Successive substitutions in a nanobody against a four-helix bundle protein

The target was a four-helix bundle protein from Pseudomonadota, and the sequence used may be only one domain of it. The binder was a nanobody of 117 residues, numbered here sequentially along the chain. Structures and outcomes alike were computed rather than measured: each effect was judged by comparing how favorably a structure prediction model rated the interface before and after a change.

Target sequence: MFVKYDELRVYKLAYSSALDIHHQSLQFPKIEQYGGLADQLRCSSKSICANIAEGLEKLSSRDEEKRFLSIARGSCAEVIIWLKFCRDLKYLSAESSAQFIQNYDDISKMIYAMIQKRKKNS

Starting design: QVQLAESGGGLVQPGGSLRLSCSASGGSVLPYMMGWYRQAPGKQRELVASILGIFAPITNYADSVKGRFTISRDNVEKRVYLEMNNLKPEDTAVYYCNAERGNGEYWGQGTQVTVSS

In silico complex, binder last:
């Protein structure tokens, strides 16, 4: 049974997280806004959403689905790396950084479980 | 392991106001997906309000409470609030805090709200 991607809990979470990243990145120093940490965060966080959506298209094969989900999970790791820089550079508070990092770790684990389920059934 | 505790319920006259609070413990951060549900005697539990996100949150409300109730979150204090204004007898119910983290779902014990003259 194929589930439309925007009904998935993981997609809703990734989408909301990307909006929060976008909102918070606007307060970063101007030097970071173009090609810097703000730009990297916005790109990586939105890439998670795009890859989940592409992998879950009804025309995607099982191998394509797993490939796109793997790319999305890699983008989770990338976002976490950028968030640690933002924390240590004081662009984000410790509290906000911890919230985002935990959230992207949760998303990564949810995607991992989806990948494992596809491997098991193929 | 998220543990949720509600407070702020009570008896109030029609037209009155209450503020419900839900504290979350057992984790380092407040869950990203949180909400309030209610269950009146003899009825099924229904969604009242939900909040998804931290800084640009997406909120949803049951049609019966739109314009009267407001959900909000305080990430520093790890609390979610439900501001209930212009309360009506049909708002009488046990109100439950709900949280979702990853694939897990968590509920509080509930707090009674009674609207009666």
């Amino acid at each position: 049974m194929f589930v439309k991607y925007d009904e998935l809990r993981v997609y809703k979470l990734a989408y909301s997280s990307a909006l929060d990243i976008h909102h918070q990145s606007l307060q970063f120093p101007k030097i970071e806004q173009y090609g810097g940490l703000a730009d990297q965060l916005r790109c990586s966080s939105k890439s998670i959403c795009a890859n989940i959506a592409e992998g879950l298209e009804k025309l995607s094969s099982r191998d394509e689905e797993k490939r796109f989900l793997s790319i999305a999970r890699g983008s989770c790791a990338e976002v976490i790396i950028w968030l640690k820089f933002c924390r240590d550079l004081k662009y984000l508070s410790a509290e906000s950084s911890a919230q985002f990092i935990q959230n992207y770790d949760d998303i990564s684990k949810m995607i991992y479980a989806m990948i494992q389920k596809r491997k098991k059934n193929s | 392991q998220v543990q949720l505790a509600e407070s702020g319920g009570g008896l109030v006259q029609p037209g009155g106001s209450l503020r419900l609070s839900c504290s979350a413990s057992g984790g380092s951060v407040l869950p990203y997906m949180m909400g309030w549900y209610r269950q009146a005697p003899g009825k099924q539990r229904e969604l009242v309000a939900s909040i998804l996100g931290i800084f640009a949150p997406i909120t949803n409300y049951a049609d019966s409470v739109k314009g009267r109730f407001t959900i909000s979150r305080d990430n520093v204090e790890k609390r979610v609030y439900l501001e209930m204004n212009n309360l009506k007898p049909e708002d009488t119910a046990v109100y439950y805090c709900n949280a979702e983290r990853g694939n897990g779902e968590y509920w509080g014990q509930g707090t009674q709200v009674t609207v009666s003259s």

In its modelled pose, the starting design lay across target helices with all three of its variable loops. In the first loop, Val29 rested against target Ala98, Gln99 and Gln102, while Tyr32 covered target Leu13, Ser16, Ser17 and Asn103 and hydrogen-bonded to target Asp20. In the second loop, Leu52 lay against target Lys12 and Ser16, and Phe55 reached into a pocket lined by target Asp20, His23, Gln24, Ser96 and Phe100. The third loop supplied Glu100, which formed a salt bridge with target Arg9. In each round below, substitutions were made on the running best, which at first was this starting design.

The first round carried Asn103Asp, in the third loop. It was predicted to be probably a neutral change, and the starting design remained the running best. Asn103 had sat only lightly against target Arg9 and Met110, and the aspartate lay just as lightly near target Lys109. Elsewhere the binder's Arg101 gained a salt bridge with target Asp106, while Ala56 lost its backbone hydrogen bond to target Asp20. These opposing shifts may have offset one another.

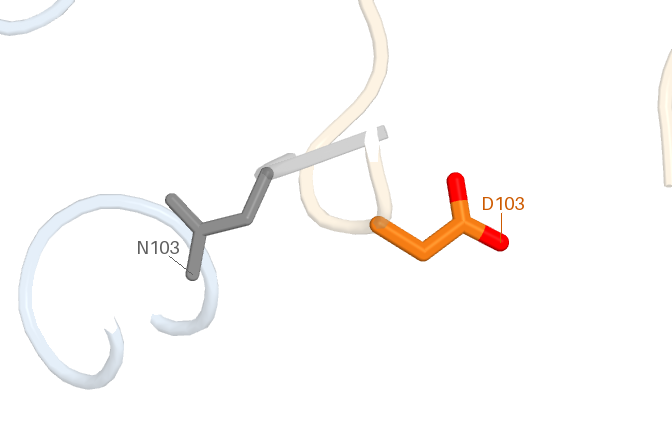
Close-up of Asn103Asp, with the old side chain in gray, the new one in orange and no target residue close enough to be drawn. Dashes in these pictures mark polar contacts in a single prediction; a bond that most other predictions lack is treated as absent in the text.

The next round combined Tyr32Met in the first loop with Gly53Ser in the second. After this pair, the binder was expected to show a loss in affinity relative to the running best, so neither was kept. Tyr32 had offered both an aromatic face and a hydrogen bond to target Asp20, whereas Gly53 had only grazed target Ser16 and Asp20. Methionine's side chain is nonpolar and could not replace that hydrogen bond, but the model did not place the new residues reliably, and the loss cannot be assigned to either one.

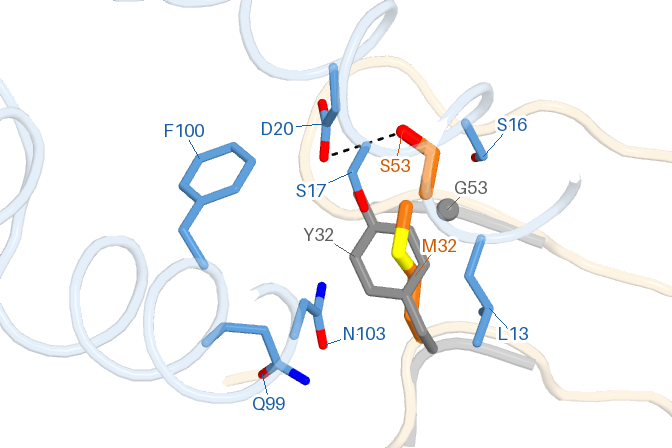
Close-up of Tyr32Met and Gly53Ser, with target residues Leu13, Ser16, Ser17, Asp20, Gln99, Phe100 and Asn103.

Leu30Arg, in the first loop, was then made alone on the starting design. For this mutant, target binding was predicted to be greatly enhanced, and Arg30 was carried forward. Leu30 had made only slight contact with target Gln99. Arg30 formed a salt bridge with target Glu95 and a backbone hydrogen bond to target Gln99. The binder's Lys78, in the framework, also gained a salt bridge with Glu95. The likely reason is charge: a positive side chain suits the surroundings of an acidic residue better than a greasy one does.

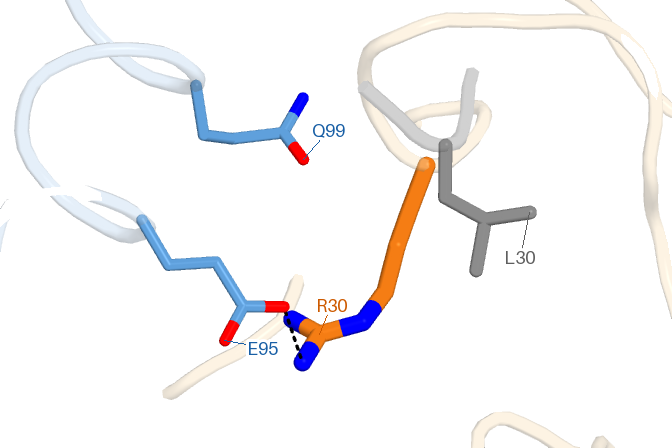
Close-up of Leu30Arg, with target residues Glu95 and Gln99.

Onto the Arg30 design came three substitutions together: Tyr32Met, Phe55Trp and Ile58Leu. This was probably a better binder, by the model's prediction, and all three were carried forward. Trp55 kept the contacts of Phe55, including its backbone hydrogen bond to target Asp20, and added target Gln99. Met32 lay against target Leu13, Ser16, Ser17 and Asn103, where Tyr32 had by then been touching only Leu13. Leu58 held the same target neighbors as Ile58, namely Tyr15 and Leu19. The salt bridge between Arg30 and target Glu95 disappeared, although Arg30 kept its backbone bond to Gln99. The larger aromatic surface of tryptophan may have helped, but this round could not separate the three contributions.

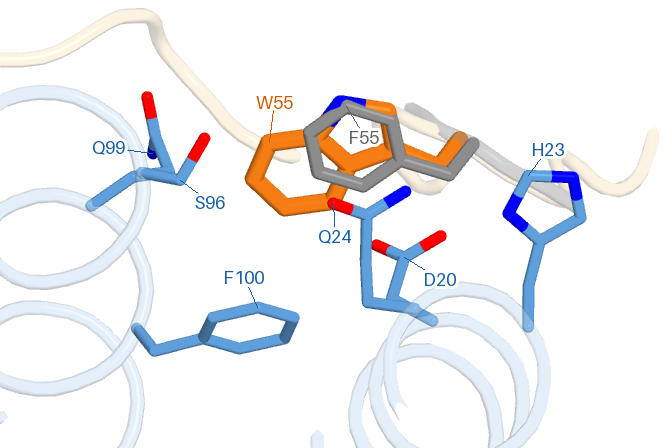
Close-up of Phe55Trp, with target residues Asp20, His23, Gln24, Ser96, Gln99 and Phe100.

Val29Ser followed, again in the first loop. After Val29Ser, the binder was expected to show a loss in affinity relative to the running best, and valine was retained. Val29 had rested on target Ala98, Gln99 and Gln102; serine kept the two glutamines but lost Ala98. A small polar side chain probably gives up nonpolar contact that valine provides there.

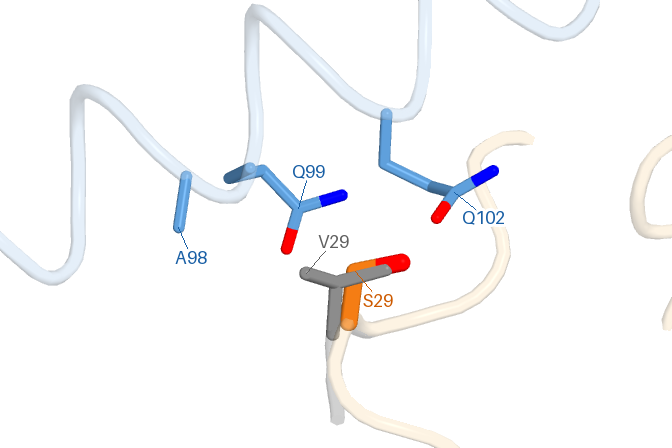
Close-up of Val29Ser, with target residues Ala98, Gln99 and Gln102.

Gly102Asn placed a side chain on the third loop where there had been none. For this mutant, target binding was predicted to be preserved, without improvement, so the running best stood. Gly102 had made a backbone hydrogen bond to target Arg9. Asn102 lost that bond but came to rest against target Asp106, an exchange that may account for the even result.

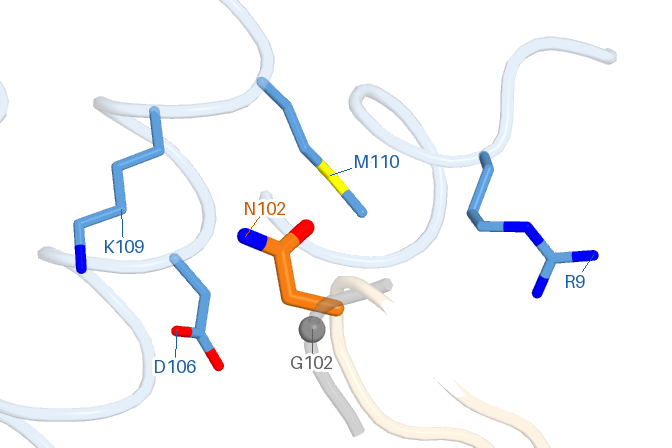
Close-up of Gly102Asn, with target residues Arg9, Asp106, Lys109 and Met110.

The round after that paired two second-loop substitutions, Gly53Lys and Leu58Ile. The pair made, by prediction, probably a much worse binder, and it was set aside. Gly53 had contributed a backbone hydrogen bond to target Ser16, and Leu58 had covered target Tyr15 and Leu19. Isoleucine had made those same two contacts in the starting design, so the long, charged lysine in place of glycine is the more suspect change. That remains an inference, since the two were not separated and neither new side chain was placed with confidence.

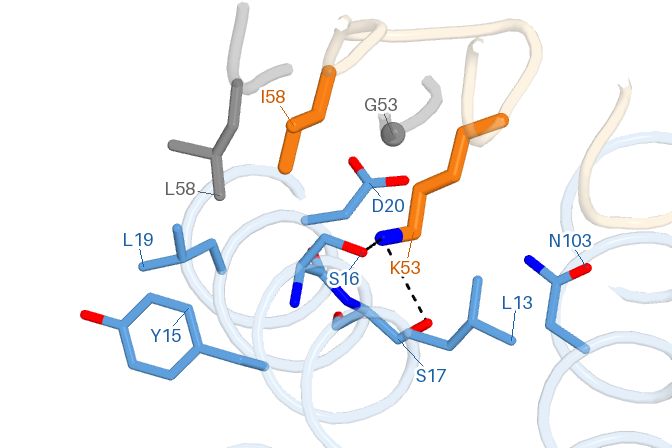
Close-up of Gly53Lys and Leu58Ile, with target residues Leu13, Tyr15, Ser16, Ser17, Leu19, Asp20 and Asn103.

Arg30Leu and Trp55Phe came next, together restoring the starting residues at both positions. After this pair, the binder was expected to show a large loss in affinity relative to the running best, which was left unchanged. Arg30 had held target Gln99 through its backbone, and Trp55 had filled the pocket around target His23 and Phe100. The modelled positions of the replacements were too uncertain to show which contacts failed. The pair removed both a positive charge and aromatic surface, and either could have mattered.

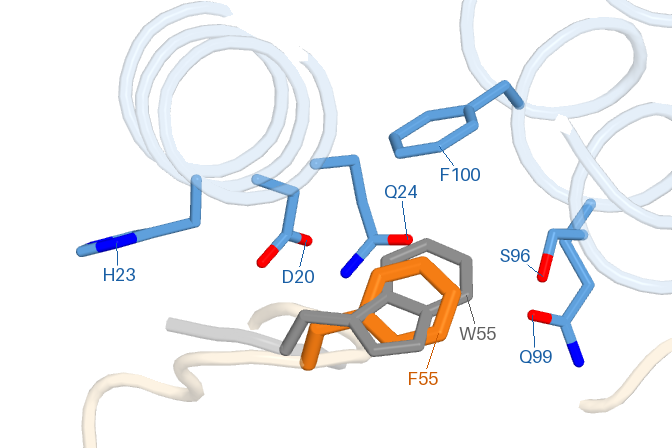
Close-up of Trp55Phe, with target residues Asp20, His23, Gln24, Ser96, Gln99 and Phe100.

Asn103Asp was then made again, now on a binder carrying Arg30, Met32, Trp55 and Leu58. For this mutant, target binding was predicted to be diminished, and asparagine stayed. Asn103 had made only light contact with target Arg9; the aspartate made no lasting contact with the target, and neighboring Gly102 lost its backbone hydrogen bond to Arg9. Opposite charge alone would have favored aspartate beside arginine, so simple electrostatics does not explain the result. The same substitution had been neutral in the starting design, which shows that its effect depended on the rest of the binder.

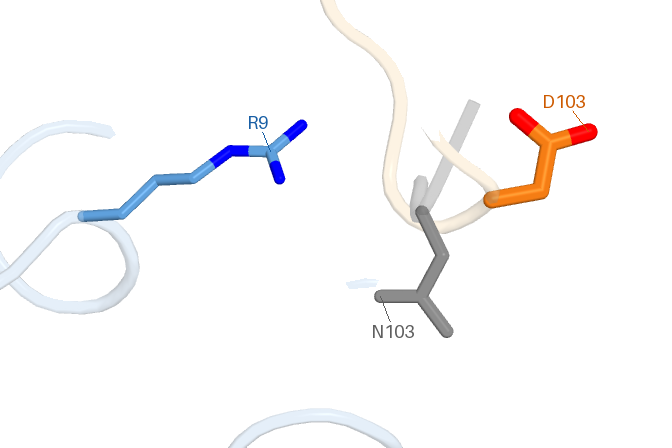
Close-up of Asn103Asp, with target residue Arg9.

Met33Gly, in the first loop, was combined with Gly104Leu, in the third. The double mutant was probably a better binder, according to the prediction, and both substitutions were carried forward. Neither position held a lasting contact with the target before or after. The gains appeared elsewhere: Leu52 reached target Leu13, and Asn103 formed a hydrogen bond with target Arg9 and settled against target Met110. The effect therefore seems to have been indirect, and the contacts do not reveal which substitution produced it.

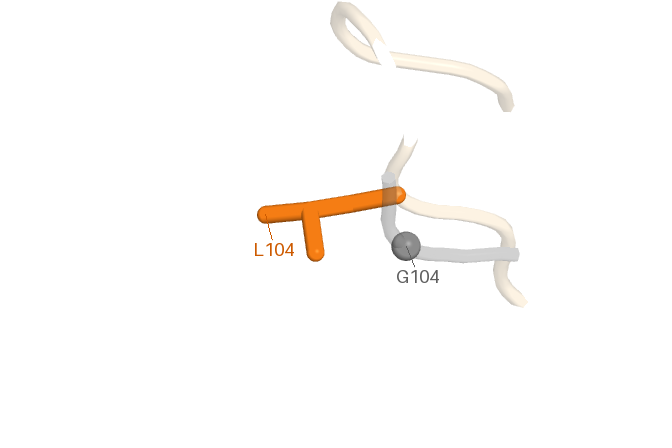
Close-up of Gly104Leu, with no target residue close enough to be drawn.

Ser28Arg put a long, positive side chain near the start of the first loop. After Ser28Arg, the binder was expected to show parity in affinity with the running best, and serine was kept. Ser28 had only brushed target Gln102, and Arg28 found no stable partner on the target. With so little contact on either side of the change, an even outcome is unsurprising.

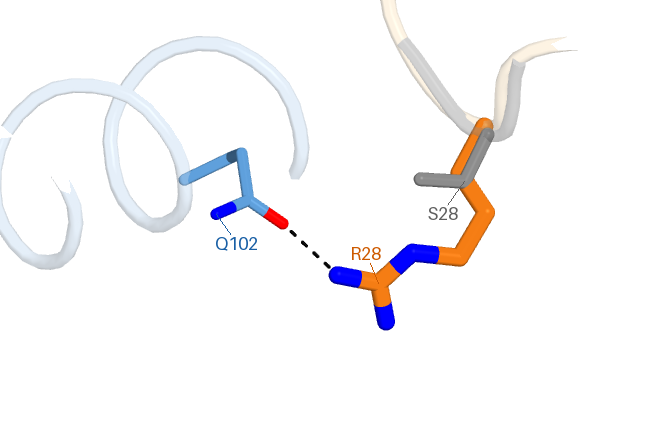
Close-up of Ser28Arg, with target residue Gln102.

Three substitutions were then combined, one in each loop: Arg30Phe, Ile54Val and Arg101Ala. For this mutant, target binding was predicted to be strongly diminished, and none was kept. Arg101 had made a salt bridge with target Asp106 and lain against target Gln102. Ile54 had touched target Gln99 and made a backbone hydrogen bond to target Asp20, while Arg30 had its own backbone bond to Gln99. Alanine cannot form a salt bridge, and two positive charges were lost in all, which may have contributed. The new side chains were not modelled reliably, however, and the three effects remain entangled.

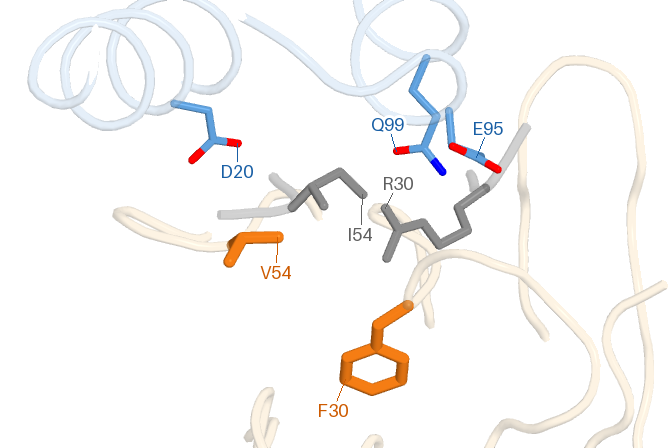
Close-up of Arg30Phe and Ile54Val, with target residues Asp20, Glu95 and Gln99.

Met32Thr and Trp55Phe formed the next combination. It was predicted to be probably a worse binder, and the running best was unchanged. Thr32 made only slight contact with target Leu13, Gln99 and Asn103, where Met32 had lain firmly against Leu13, Ser17 and Asn103. Phe55 kept target Asp20, His23, Gln24 and Phe100 but lost Ser96 and Gln99. Leu52 and Gly53 also lost their backbone hydrogen bonds to target Ser16. Both replacements are smaller than the residues they displaced, which plausibly reduced the buried surface, though their shares could not be told apart.

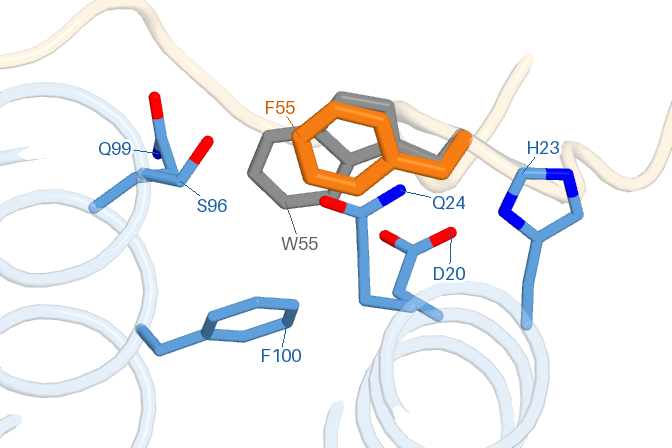
Close-up of Trp55Phe, with target residues Asp20, His23, Gln24, Ser96, Gln99 and Phe100.

Another triple followed: Arg30Lys, Met32Phe and Leu52Met. After these substitutions, the binder was expected to show a large loss in affinity relative to the running best, and all three were dropped. The new residues were not short of contacts. Lys30 formed a salt bridge with target Glu95, and Phe32 touched target Leu13, Ser16, Ser17, Asp20 and Asn103. Against this, Lys30 lost the backbone bond to target Gln99, Met52 lost target Leu13 and the backbone bond to Ser16, and Asn103 lost its hydrogen bond to target Arg9. These losses may have outweighed the gains, but no single substitution can be blamed.

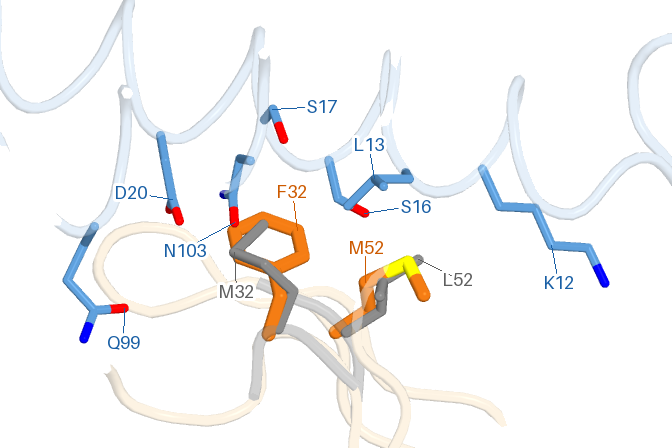
Close-up of Met32Phe and Leu52Met, with target residues Lys12, Leu13, Ser16, Ser17, Asp20, Gln99 and Asn103.

Glu100Asp, in the third loop, kept the negative charge but shortened the side chain. For this mutant, target binding was predicted to be strongly diminished, and glutamate was retained. Asp100 still formed the salt bridge with target Arg9, yet the nearby hydrogen bond from Asn103 to Arg9 was lost. The shorter side chain may have held the loop less favorably, although the contacts only partly account for so large an effect.

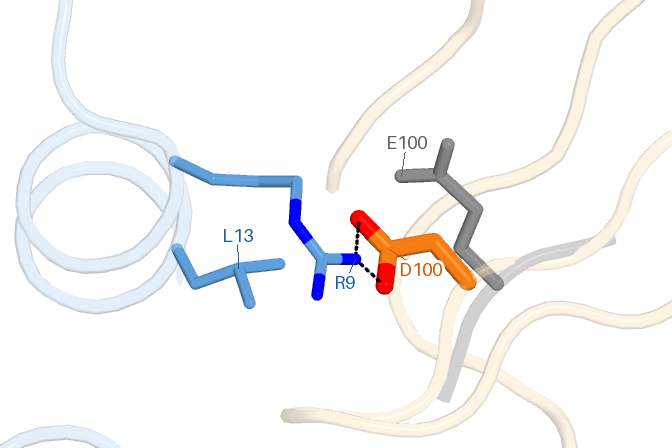
Close-up of Glu100Asp, with target residues Arg9 and Leu13.

Trp55Phe was next made alone. It gave probably a much worse binder, by prediction, and tryptophan stayed. Phe55 preserved the backbone hydrogen bond to target Asp20 and the contacts with Asp20, His23, Gln24 and Phe100, but lost those with Ser96 and Gln99. With no other substitution present, the result points to the larger aromatic side chain of tryptophan as the better fit for this pocket.

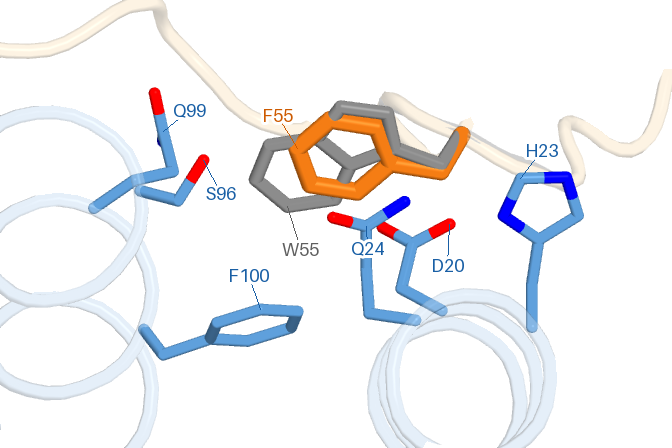
Close-up of Trp55Phe, with target residues Asp20, His23, Gln24, Ser96, Gln99 and Phe100.

Asn103Gly removed the side chain at position 103. After Asn103Gly, the binder was expected to show a loss in affinity relative to the running best, and asparagine was kept. Asn103 had hydrogen-bonded to target Arg9 and rested on target Met110; glycine retained only a faint touch on Met110, and Gly102 lost its backbone bond to Arg9. Arg30 and Arg101 gained hydrogen bonds to target Gln99 and Gln102, respectively, but apparently not enough to compensate for the lost polar side chain.

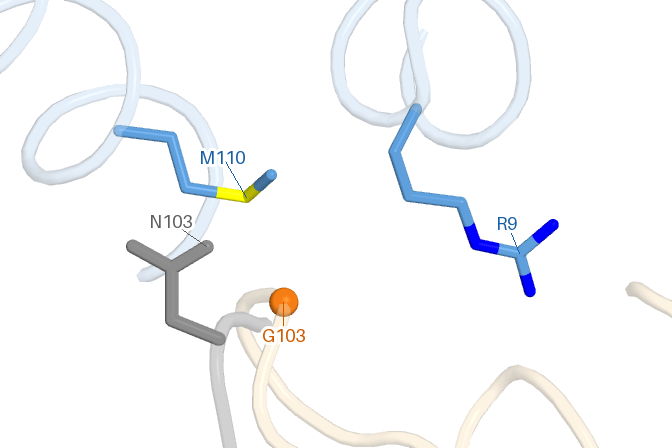
Close-up of Asn103Gly, with target residues Arg9 and Met110.

The running best at this point was the overall best: the starting design with Leu30Arg, Tyr32Met, Met33Gly, Phe55Trp, Ile58Leu and Gly104Leu. It was predicted to bind far better than the starting design, through an interface modelled with confidence. Whether it binds in reality is unknown.

Final design: QVQLAESGGGLVQPGGSLRLSCSASGGSVRPMGMGWYRQAPGKQRELVASILGIWAPLTNYADSVKGRFTISRDNVEKRVYLEMNNLKPEDTAVYYCNAERGNLEYWGQGTQVTVSS

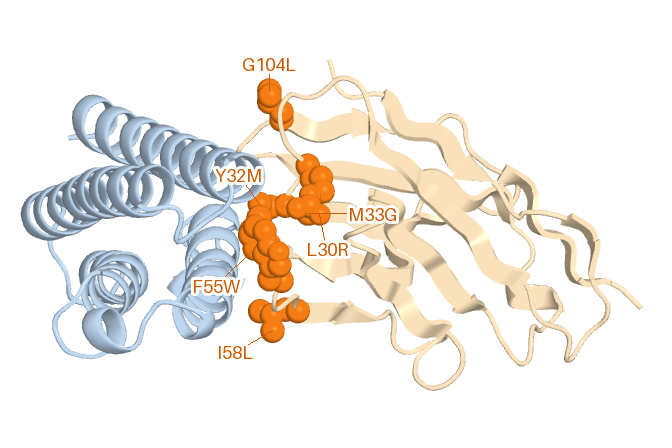
The whole final complex, with the target in pale blue, the binder in pale orange and the side chains that differ from the start as orange spheres.

Taken together, the predictions favor a binder that fills the pocket around target His23 and Phe100 with a large aromatic side chain. Tryptophan at position 55 has the clearest support, because phenylalanine alone cost much of the predicted affinity. Arginine at position 30 was strongly favored over leucine. Its salt bridge with target Glu95 did not persist, however, and Lys30 formed one within a losing triple, so charge is at best part of the explanation. At position 29, the predictions favor a nonpolar side chain such as valine over serine, against target Ala98.

Around target Arg9, they favor glutamate at position 100, since the shorter aspartate was much worse despite keeping its charge. Asparagine is favored at 103 in the improved design, where both aspartate and glycine were worse, though aspartate had been neutral at the start. Positions 28 and 102 each tolerated the one change made there.

Other lessons are less certain. Methionine at 32 appeared in one losing pair and in a winning triple, so its value seems to depend on its surroundings. Leucine at 52 and 58, isoleucine at 54 and arginine at 101 all make contacts worth preserving, but none was isolated. Glycine at 53 seems prudent, as serine and lysine there appeared only in losing pairs, and glycine at 33 with leucine at 104 is supported only as a pair. What the predictions advise against most clearly is shrinking the aromatic group at 55, shortening the acid at 100, or putting a small polar residue at 29.